Changing a minibinder against a ChsH2 zinc ribbon protein

The target is a ChsH2 rubredoxin-like zinc ribbon domain-containing protein from Flavonifractor, possibly just one domain of it. Its site combines helices, strands and loops, with both hydrophobic and charged side chains. The binder is a helical protein of 87 residues. All structures here are modeled, and every effect on binding is a prediction, not a measurement.

Target sequence: MRKMESIVKRFYDELEAGRIMGRKCPKCGSVEFPPRIACTACGHFEMEWIEMSGRGQVTSFIEPSGMTGAQNEVFKPYVMGNVTTEEGAELCAIVRGITPEMADEARKSLPLPVQASIFPRDGFKIVVYDLVKE

Starting binder: SKNGYDAERVKKLLDELYEKVKEQPAKEEDKEEIMKLVKTLKDILEELSLIEIKRFLRFIQMQVFNAGMAGASSIVQKIEIIINKAQ

Predicted starting complex, target first:
Amino acid sequence: MRKMESIVKRFYDELEAGRIMGRKCPKCGSVEFPPRIACTACGHFEMEWIEMSGRGQVTSFIEPSGMTGAQNEVFKPYVMGNVTTEEGAELCAIVRGITPEMADEARKSLPLPVQASIFPRDGFKIVVYDLVKE
Amino acid sequence: SKNGYDAERVKKLLDELYEKVKEQPAKEEDKEEIMKLVKTLKDILEELSLIEIKRFLRFIQMQVFNAGMAGASSIVQKIEIIINKAQ
């Protein structure tokens, strides 16, 4: 099995088990989520698996206008957000709990706390983020 | 190039990514959506800032994982590394 295929298999297998896994660079400490084969920051090839807490912050977002296909029907209302995880990984993700209607007000309050949720697709699972209400 | 990265190499990787997505055993509507994103990025690549390219690549990565095509993720990362080094 090719190295990327084994990384992909473990990522989805762990999601089935309820665990959210990322990878950490032992050379520079950078955290990758979703997992990559190598460190994006420094190019180091040997990454270590870590379990992600699921906590993070949405730091910016765009409304899902015109560019979202089938996923828009599944998740609306939502935004596409830049998320920084507690561990320091940066990703673009579906963020629920911020609607296009409230977007202008939500931007004034950024960054906002979010929590990862494991969401079922047909035959596998994905990670989406939910706005944390205090 | 003027943005500090090899635009021709990035365009070749985007072509490779397009073909990789096309051959995935995933839902056709998900493949069509991701292939459209990849083609769009290629077409406007040199009009975008480095930050805009990086965000576009993160969006493509998320779509790849959400469609169950994470096997294509390594090609996206090759491009991410090129763009990250140019900053």
């Amino acid at each position: 099995m090719r190295k990327m295929e084994s990384i992909v298999k473990r990522f989805y297998d762990e999601l089935e088990a309820g665990r959210i896994m990322g990878r950490k660079c032992p050379k520079c400490g950078s955290v990758e989520f979703p997992p990559r084969i190598a460190c994006t920051a420094c190019g180091h090839f040997e990454m270590e698996w870590i379990e992600m807490s699921g906590r993070g912050q949405v730091t910016s977002f765009i409304e899902p206008s015109g560019m979202t296909g089938a996923q828009n029907e599944v998740f609306k209302p939502y935004v596409m957000g830049n998320v920084t995880t507690e561990e320091g990984a940066e990703l673009c993700a579906i963020v629920r709990g911020i609607t296009p209607e409230m977007a202008d007000e939500a931007r004034k309050s950024l960054p906002l706390p979010v929590q990862a949720s494991i969401f079922p697709r047909d035959g596998f699972k994905i990670v989406v983020y939910d706005l944390v209400k205090e | 190039s003027k943005n500090g990265y090899d635009a021709e190499r990035v365009k070749k990787l985007l072509d490779e990514l397009y073909e990789k997505v096309k051959e995935q055993p995933a839902k056709e509507e998900d493949k069509e959506e991701i292939m459209k994103l990849v083609k769009t990025l290629k077409d406007i690549l040199e009009e975008l800032s480095l930050i805009e390219i990086k965000r576009f690549l993160r969006f493509i990565q998320m779509q790849v994982f959400n469609a169950g095509m994470a096997g294509a993720s390594s090609i996206v990362q090759k491009i991410e590394i090129i763009i990250n080094k140019a900053q």

The binder meets the site mainly through its third and fourth helices. Each mutant changes the binder alone, and is made from and compared with the best design so far.

1. Could you say whether changing leucine 37 to tyrosine and glutamine 77 to tryptophan favors binding? The pair is predicted to be neutral and is not kept. In helix 2, either residue at 37 only grazes the target's Met67. In helix 4, Gln77 lies against the target's Arg36 and hydrogen-bonds to the backbone of Ile37. Tryptophan rests on the target's Arg36, Ile37 and Ala38 and bonds to Thr40 instead, perhaps an even trade.

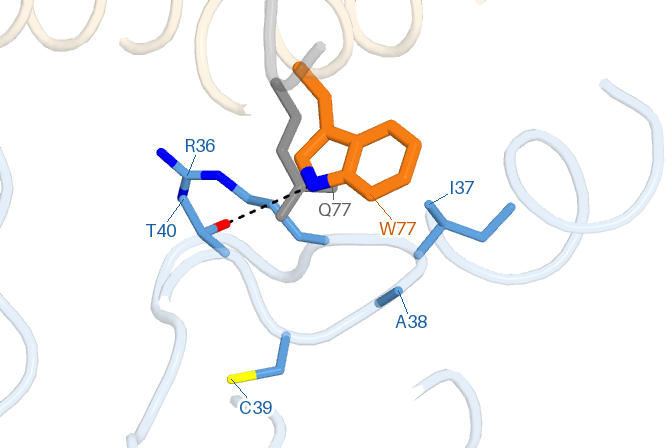
Glutamine 77 to tryptophan beside the target's Arg36, Ile37, Ala38 and Thr40, with the old side chain gray, the new one orange and the target's residues blue. Dashes in these pictures mark polar contacts in a single prediction; the text goes by what most predictions agree on, which may be fewer bonds.

2. Is binding tighter or looser after changing asparagine 84 to arginine? Tighter, in the prediction, and this mutant becomes the best design so far. Near the end of helix 4, asparagine hydrogen-bonds to the backbone of the target's Thr40, whereas arginine leans on the target's Ala41. A longer side chain may fit this loop better, though the contacts alone do not explain the gain.

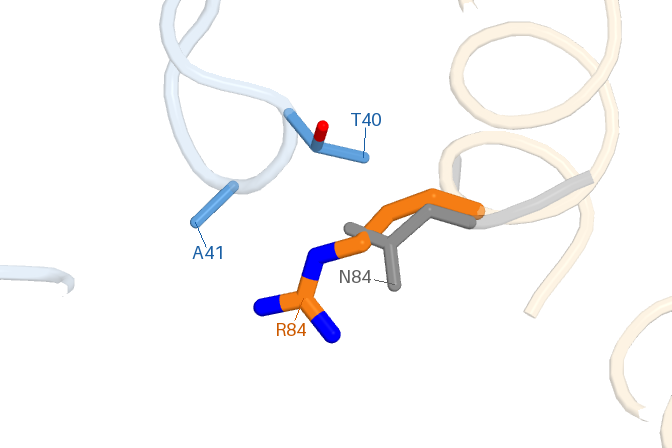
Asparagine 84 to arginine, with the target's Thr40 and Ala41.

3. Is binding impaired by changing glutamine 77 to aspartate? Yes, the model has it badly impaired. Gln77 now lies against the target's Arg36 and hydrogen-bonds to Thr40 and the backbone of Ala38. Aspartate swaps all this for a salt bridge with Arg36. The binder's Gln61 and Ile81 also lose contacts, although its Arg84 gains backbone bonds. The salt bridge apparently cannot repay what a short, charged side chain gives up, and Gln77 stays.

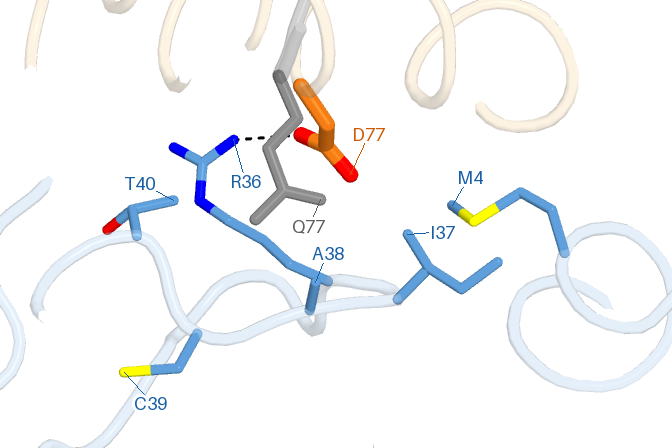
Glutamine 77 to aspartate, with the target's loop from Arg36 to Thr40.

4. Is asparagine 66 to leucine a favorable change? No, it is predicted to be very unfavorable and is discarded. In helix 3, Asn66 touches the target's Ile126 and makes a backbone hydrogen bond to Arg121. Leucine keeps both and also reaches the target's Ile94, but the salt bridge from the binder's Asp30 to Arg121 disappears. The local contacts do not explain so large a loss; this spot may need a small polar amide.

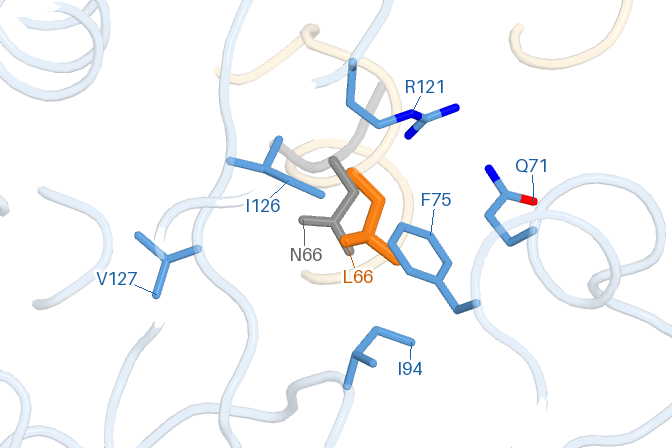
Asparagine 66 to leucine, with the target's Gln71, Ile94, Arg121 and Ile126.

5. Do arginine 58 to histidine and glycine 71 to phenylalanine tighten or loosen binding? The computed binding is looser, so neither is kept. Arg58 in helix 3 forms a salt bridge with the target's Glu90. Histidine, shorter and mostly uncharged, simply lies along the target's Glu90, Leu91 and Cys92, while the binder's Lys54 takes over the bridge. In helix 4, Gly71 grazes the target's Val8, and phenylalanine meets Glu5, a poor partner for a hydrophobic ring. Either change could be responsible.

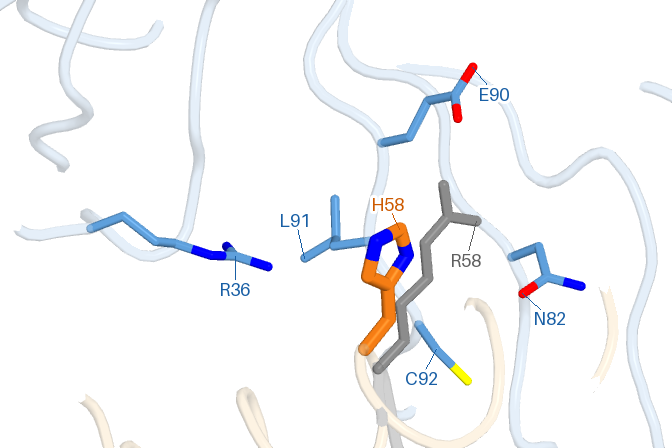
Arginine 58 to histidine, with the target's Glu90, Leu91 and Cys92.

6. Does changing glutamine 77 to serine impair binding? Yes, it is predicted to, and glutamine remains. Serine loses the hydrogen bonds to the target's Ala38 and Thr40 and scarcely reaches Arg36, which the binder's Gln61 also leaves. Being polar is seemingly not enough when the side chain is too short to span the gap.

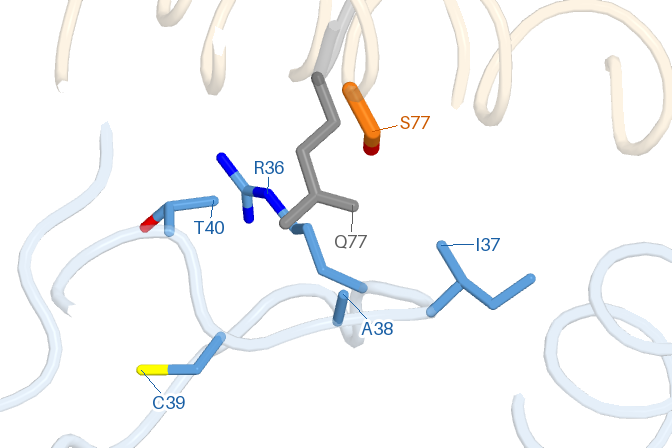
Glutamine 77 to serine, with the target's Arg36, Ala38 and Thr40.

7. Would you call glutamine 77 to glutamate a favorable change? The model finds it unfavorable, and it is dropped. Glutamate has glutamine's reach, lying against the target's Arg36 and Ile37 and bonding to the backbone of Ile37 and Ala38, but the bond to Thr40 goes. Taken with aspartate, serine and tryptophan, this suggests that the position prefers both length and neutrality, despite the arginine nearby.

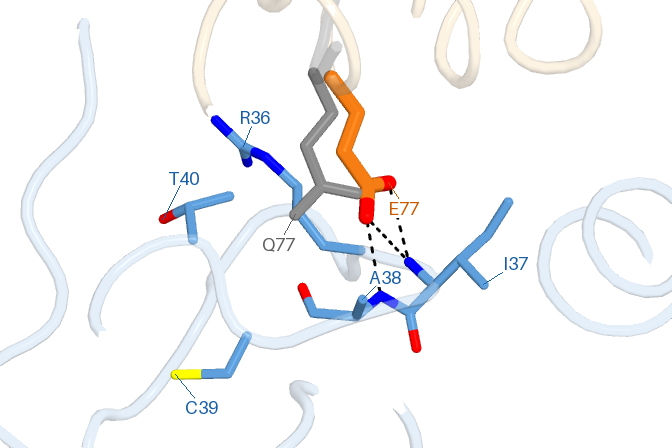
Glutamine 77 to glutamate, with the target's Arg36, Ile37, Ala38 and Thr40.

8. Is binding tighter or looser with glutamine 63 to leucine and phenylalanine 65 to leucine? It is predicted to be tighter, and both changes in helix 3 join Arg84 in the best design so far. Gln63 only brushes the target's Thr68 and Gln71, whereas leucine settles against Met67, a hydrophobic partner. Leu65 keeps phenylalanine's contacts with the target's Phe11 and Pro34 and its backbone bond to Tyr12, and now presses on Tyr12 in place of Pro35.

The binder's Lys27, Glu29 and Asp30 also engage the target's Gly69 and Ala70. Asp30 gives up its salt bridge to the target's Arg121, while Lys27 escapes that residue's like charge. The gain may come from this wider rearrangement and cannot be assigned to either leucine alone.

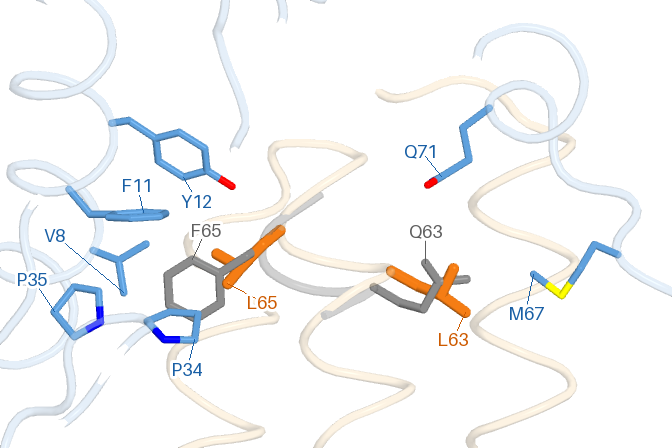
Phenylalanine 65 to leucine and glutamine 63 to leucine, with the target's Phe11, Tyr12, Pro34, Pro35 and Met67.

9. Is binding harmed by changing alanine 67 to arginine and glutamate 80 to tryptophan? Yes, the prediction is weaker, and the pair is left behind. Like alanine, Arg67 in helix 3 only skims the target near Gln71 and Phe124. In helix 4, tryptophan lies against the target's Arg36 but cannot replace Glu80's salt bridge to it. The binder's Lys27, Glu29 and Asp30 also lose contacts with the target's Gly69 and Ala70. The missing charge pair is a plausible cause, though it is not tested alone.

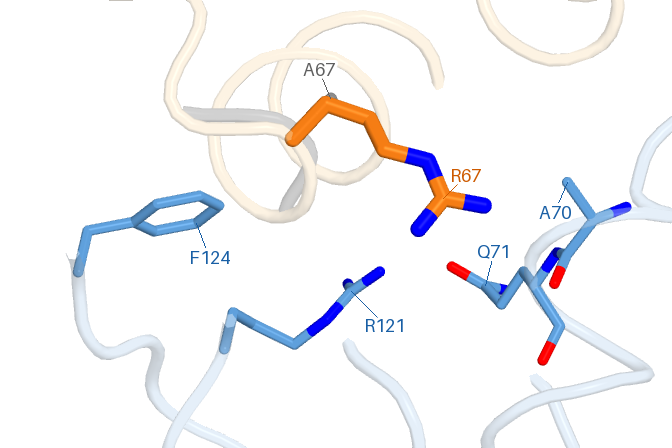
Alanine 67 to arginine, with the target's Ala70, Gln71, Arg121 and Phe124.

10. Could you say whether lysine 78 to alanine is favorable? It is computed to be neither favorable nor harmful, so lysine stays. Both residues touch the target's Met1 and Met4 from helix 4, and the binder's Ser74 and Ile75 pick up contacts nearby. Lysine's length and charge appear dispensable here.

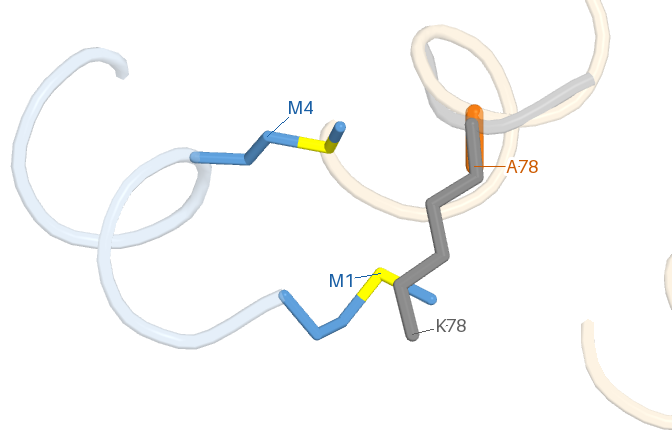
Lysine 78 to alanine, with the target's Met1 and Met4.

11. Is binding tighter or looser after leucine 65 to phenylalanine and asparagine 66 to glutamine? Much looser, by prediction, and neither carries forward. Phenylalanine keeps leucine's contacts and adds the target's Met4, Val8 and Pro35. Gln66 still touches the target's Ile126 but loses asparagine's hydrogen bonds to Gln71 and Arg121. The binder shifts, losing contacts with the target's Gly69 and Ala70. Since leucine at 66 also fares badly, that position is the likelier cause, although phenylalanine may contribute.

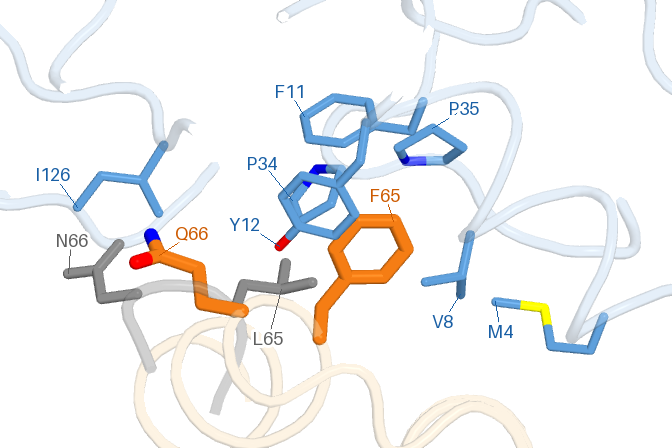
Leucine 65 to phenylalanine and asparagine 66 to glutamine, with the target's Val8, Phe11, Tyr12, Pro34 and Ile126.

12. Is binding impaired by changing lysine 27 to serine? No, modeled binding is preserved, but without a gain the change is not adopted. From the loop before helix 2, lysine rests on the target's Ala70, which serine hardly reaches. That contact seems to matter little.

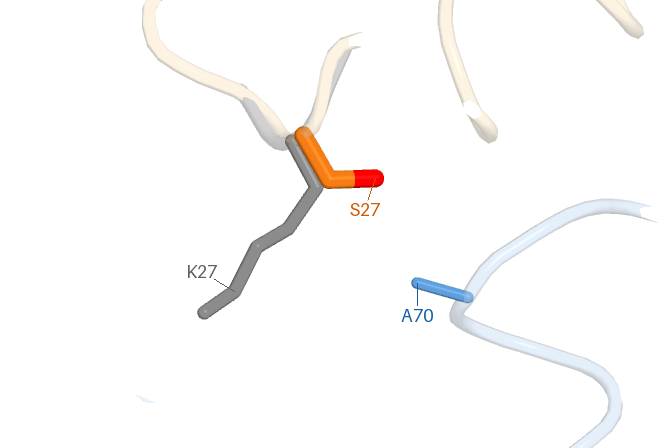
Lysine 27 to serine, with the target's Ala70.

13. Are methionine 62 to tyrosine and glycine 68 to isoleucine favorable together? No, they are predicted to be strongly unfavorable and are set aside. Met62 in helix 3 lies on the target's strand residues Met80, Cys92 and Ala93. Tyrosine keeps these, adds Ile94 and bonds to the backbone of Ile94 and Val127. In the following binder loop, isoleucine presses on the target's Tyr12 and Phe124, which glycine only grazes. Yet the binder shifts and loses contacts with the target's Gly69 and Ala70. Extra bulk at either position, or the loss of glycine's flexibility, may prevent it from seating as before.

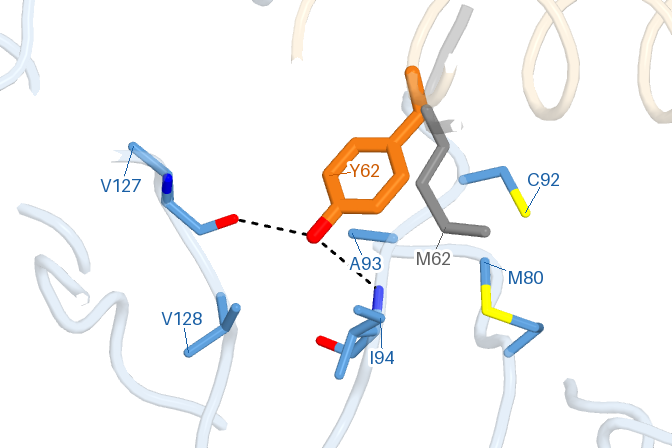
Methionine 62 to tyrosine, with the target's Met80, Cys92, Ala93, Ile94 and Val127.

14. Do alanine 70 to leucine and serine 74 to asparagine make binding tighter or looser? Looser, according to the model, so the originals remain. In helix 4, the binder's Ala70 fits against the target's Val8 and Tyr12, and leucine extends to Phe11, Pro34 and Pro35, ground that the binder's Leu65 partly covers. Asn74 touches the target's Met4 just as serine does. Again the binder shifts and loses contacts with the target's Gly69 and Ala70. Crowding is a reasonable guess, though the two changes cannot be separated.

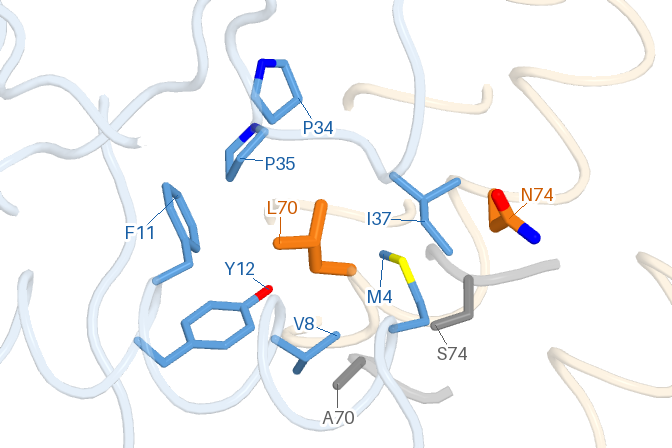
Alanine 70 to leucine and serine 74 to asparagine, with the target's Met4, Val8, Phe11, Tyr12 and Pro34.

15. Does binding suffer from aspartate 30 to proline and arginine 84 to glutamine? Yes, it is expected to weaken, and the pair is not kept. Asp30 in helix 2 hydrogen-bonds to the backbone of the target's Ala70 and Gln71; proline cannot do so and has no lasting contact. Arg84 by now rests on the target's Thr40, whereas glutamine only brushes the target's Ala70, because the binder sits in a different arrangement altogether. Losing either anchor could account for this.

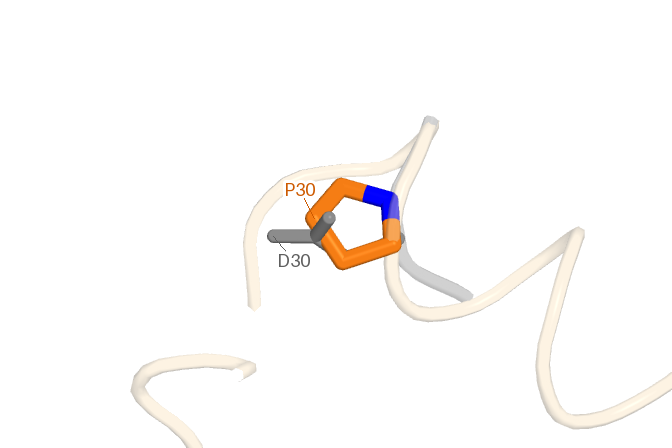
Aspartate 30 to proline, with the old binder laid onto the new pose and no target residue near enough to draw.

16. Is phenylalanine 59 to leucine a favorable change? It is predicted to be neutral, and phenylalanine stays. Phe59 in helix 3 lies against the target's Met67 and Met80, while the smaller leucine only skims Met80 and Cys92. The ring's closer contact appears to add little.

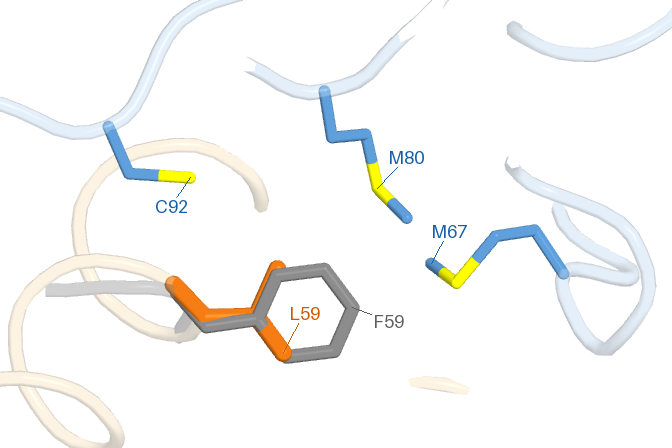
Phenylalanine 59 to leucine, with the target's Met67, Met80 and Cys92.

The best design overall is mutant 8, carrying asparagine 84 to arginine, glutamine 63 to leucine and phenylalanine 65 to leucine. It is predicted to bind better than the starting design, and its interface is modeled with confidence.

Final binder: SKNGYDAERVKKLLDELYEKVKEQPAKEEDKEEIMKLVKTLKDILEELSLIEIKRFLRFIQMLVLNAGMAGASSIVQKIEIIIRKAQ

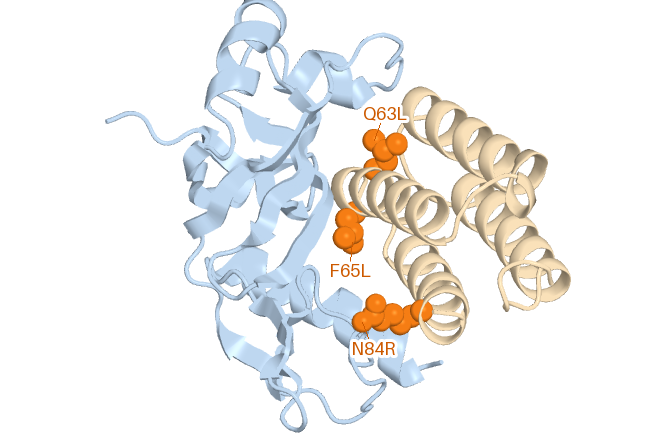
The final complex, with the target pale blue, the binder pale orange and the side chains that differ from the start as orange spheres.

What does this target want from a binder? The predictions favor moderately sized hydrophobic side chains on helix 3: Met62 on the target's strands, Leu63 against its Met67, and Leu65 against its Phe11, Tyr12 and Pro34. Beside them they favor the small amide of Asn66, bonding to the target's Gln71 and Arg121. Along the target's loop from Arg36 to Ala41, they favor a long, uncharged hydrogen-bonding residue at binder position 77 and arginine at 84.

With less certainty, since the evidence comes from paired changes, they favor keeping the binder's Arg58 and Glu80 opposite the target's Glu90 and Arg36, and its Asp30 on the backbone of the target's Ala70 and Gln71. Binder positions 27, 59 and 78 tolerate the smaller residues tried. The predictions argue against short or acidic residues at 77, replacing Asn66, and adding bulk around binder positions 62, 68 and 70, where extra contacts come with a displaced binder and weaker computed binding.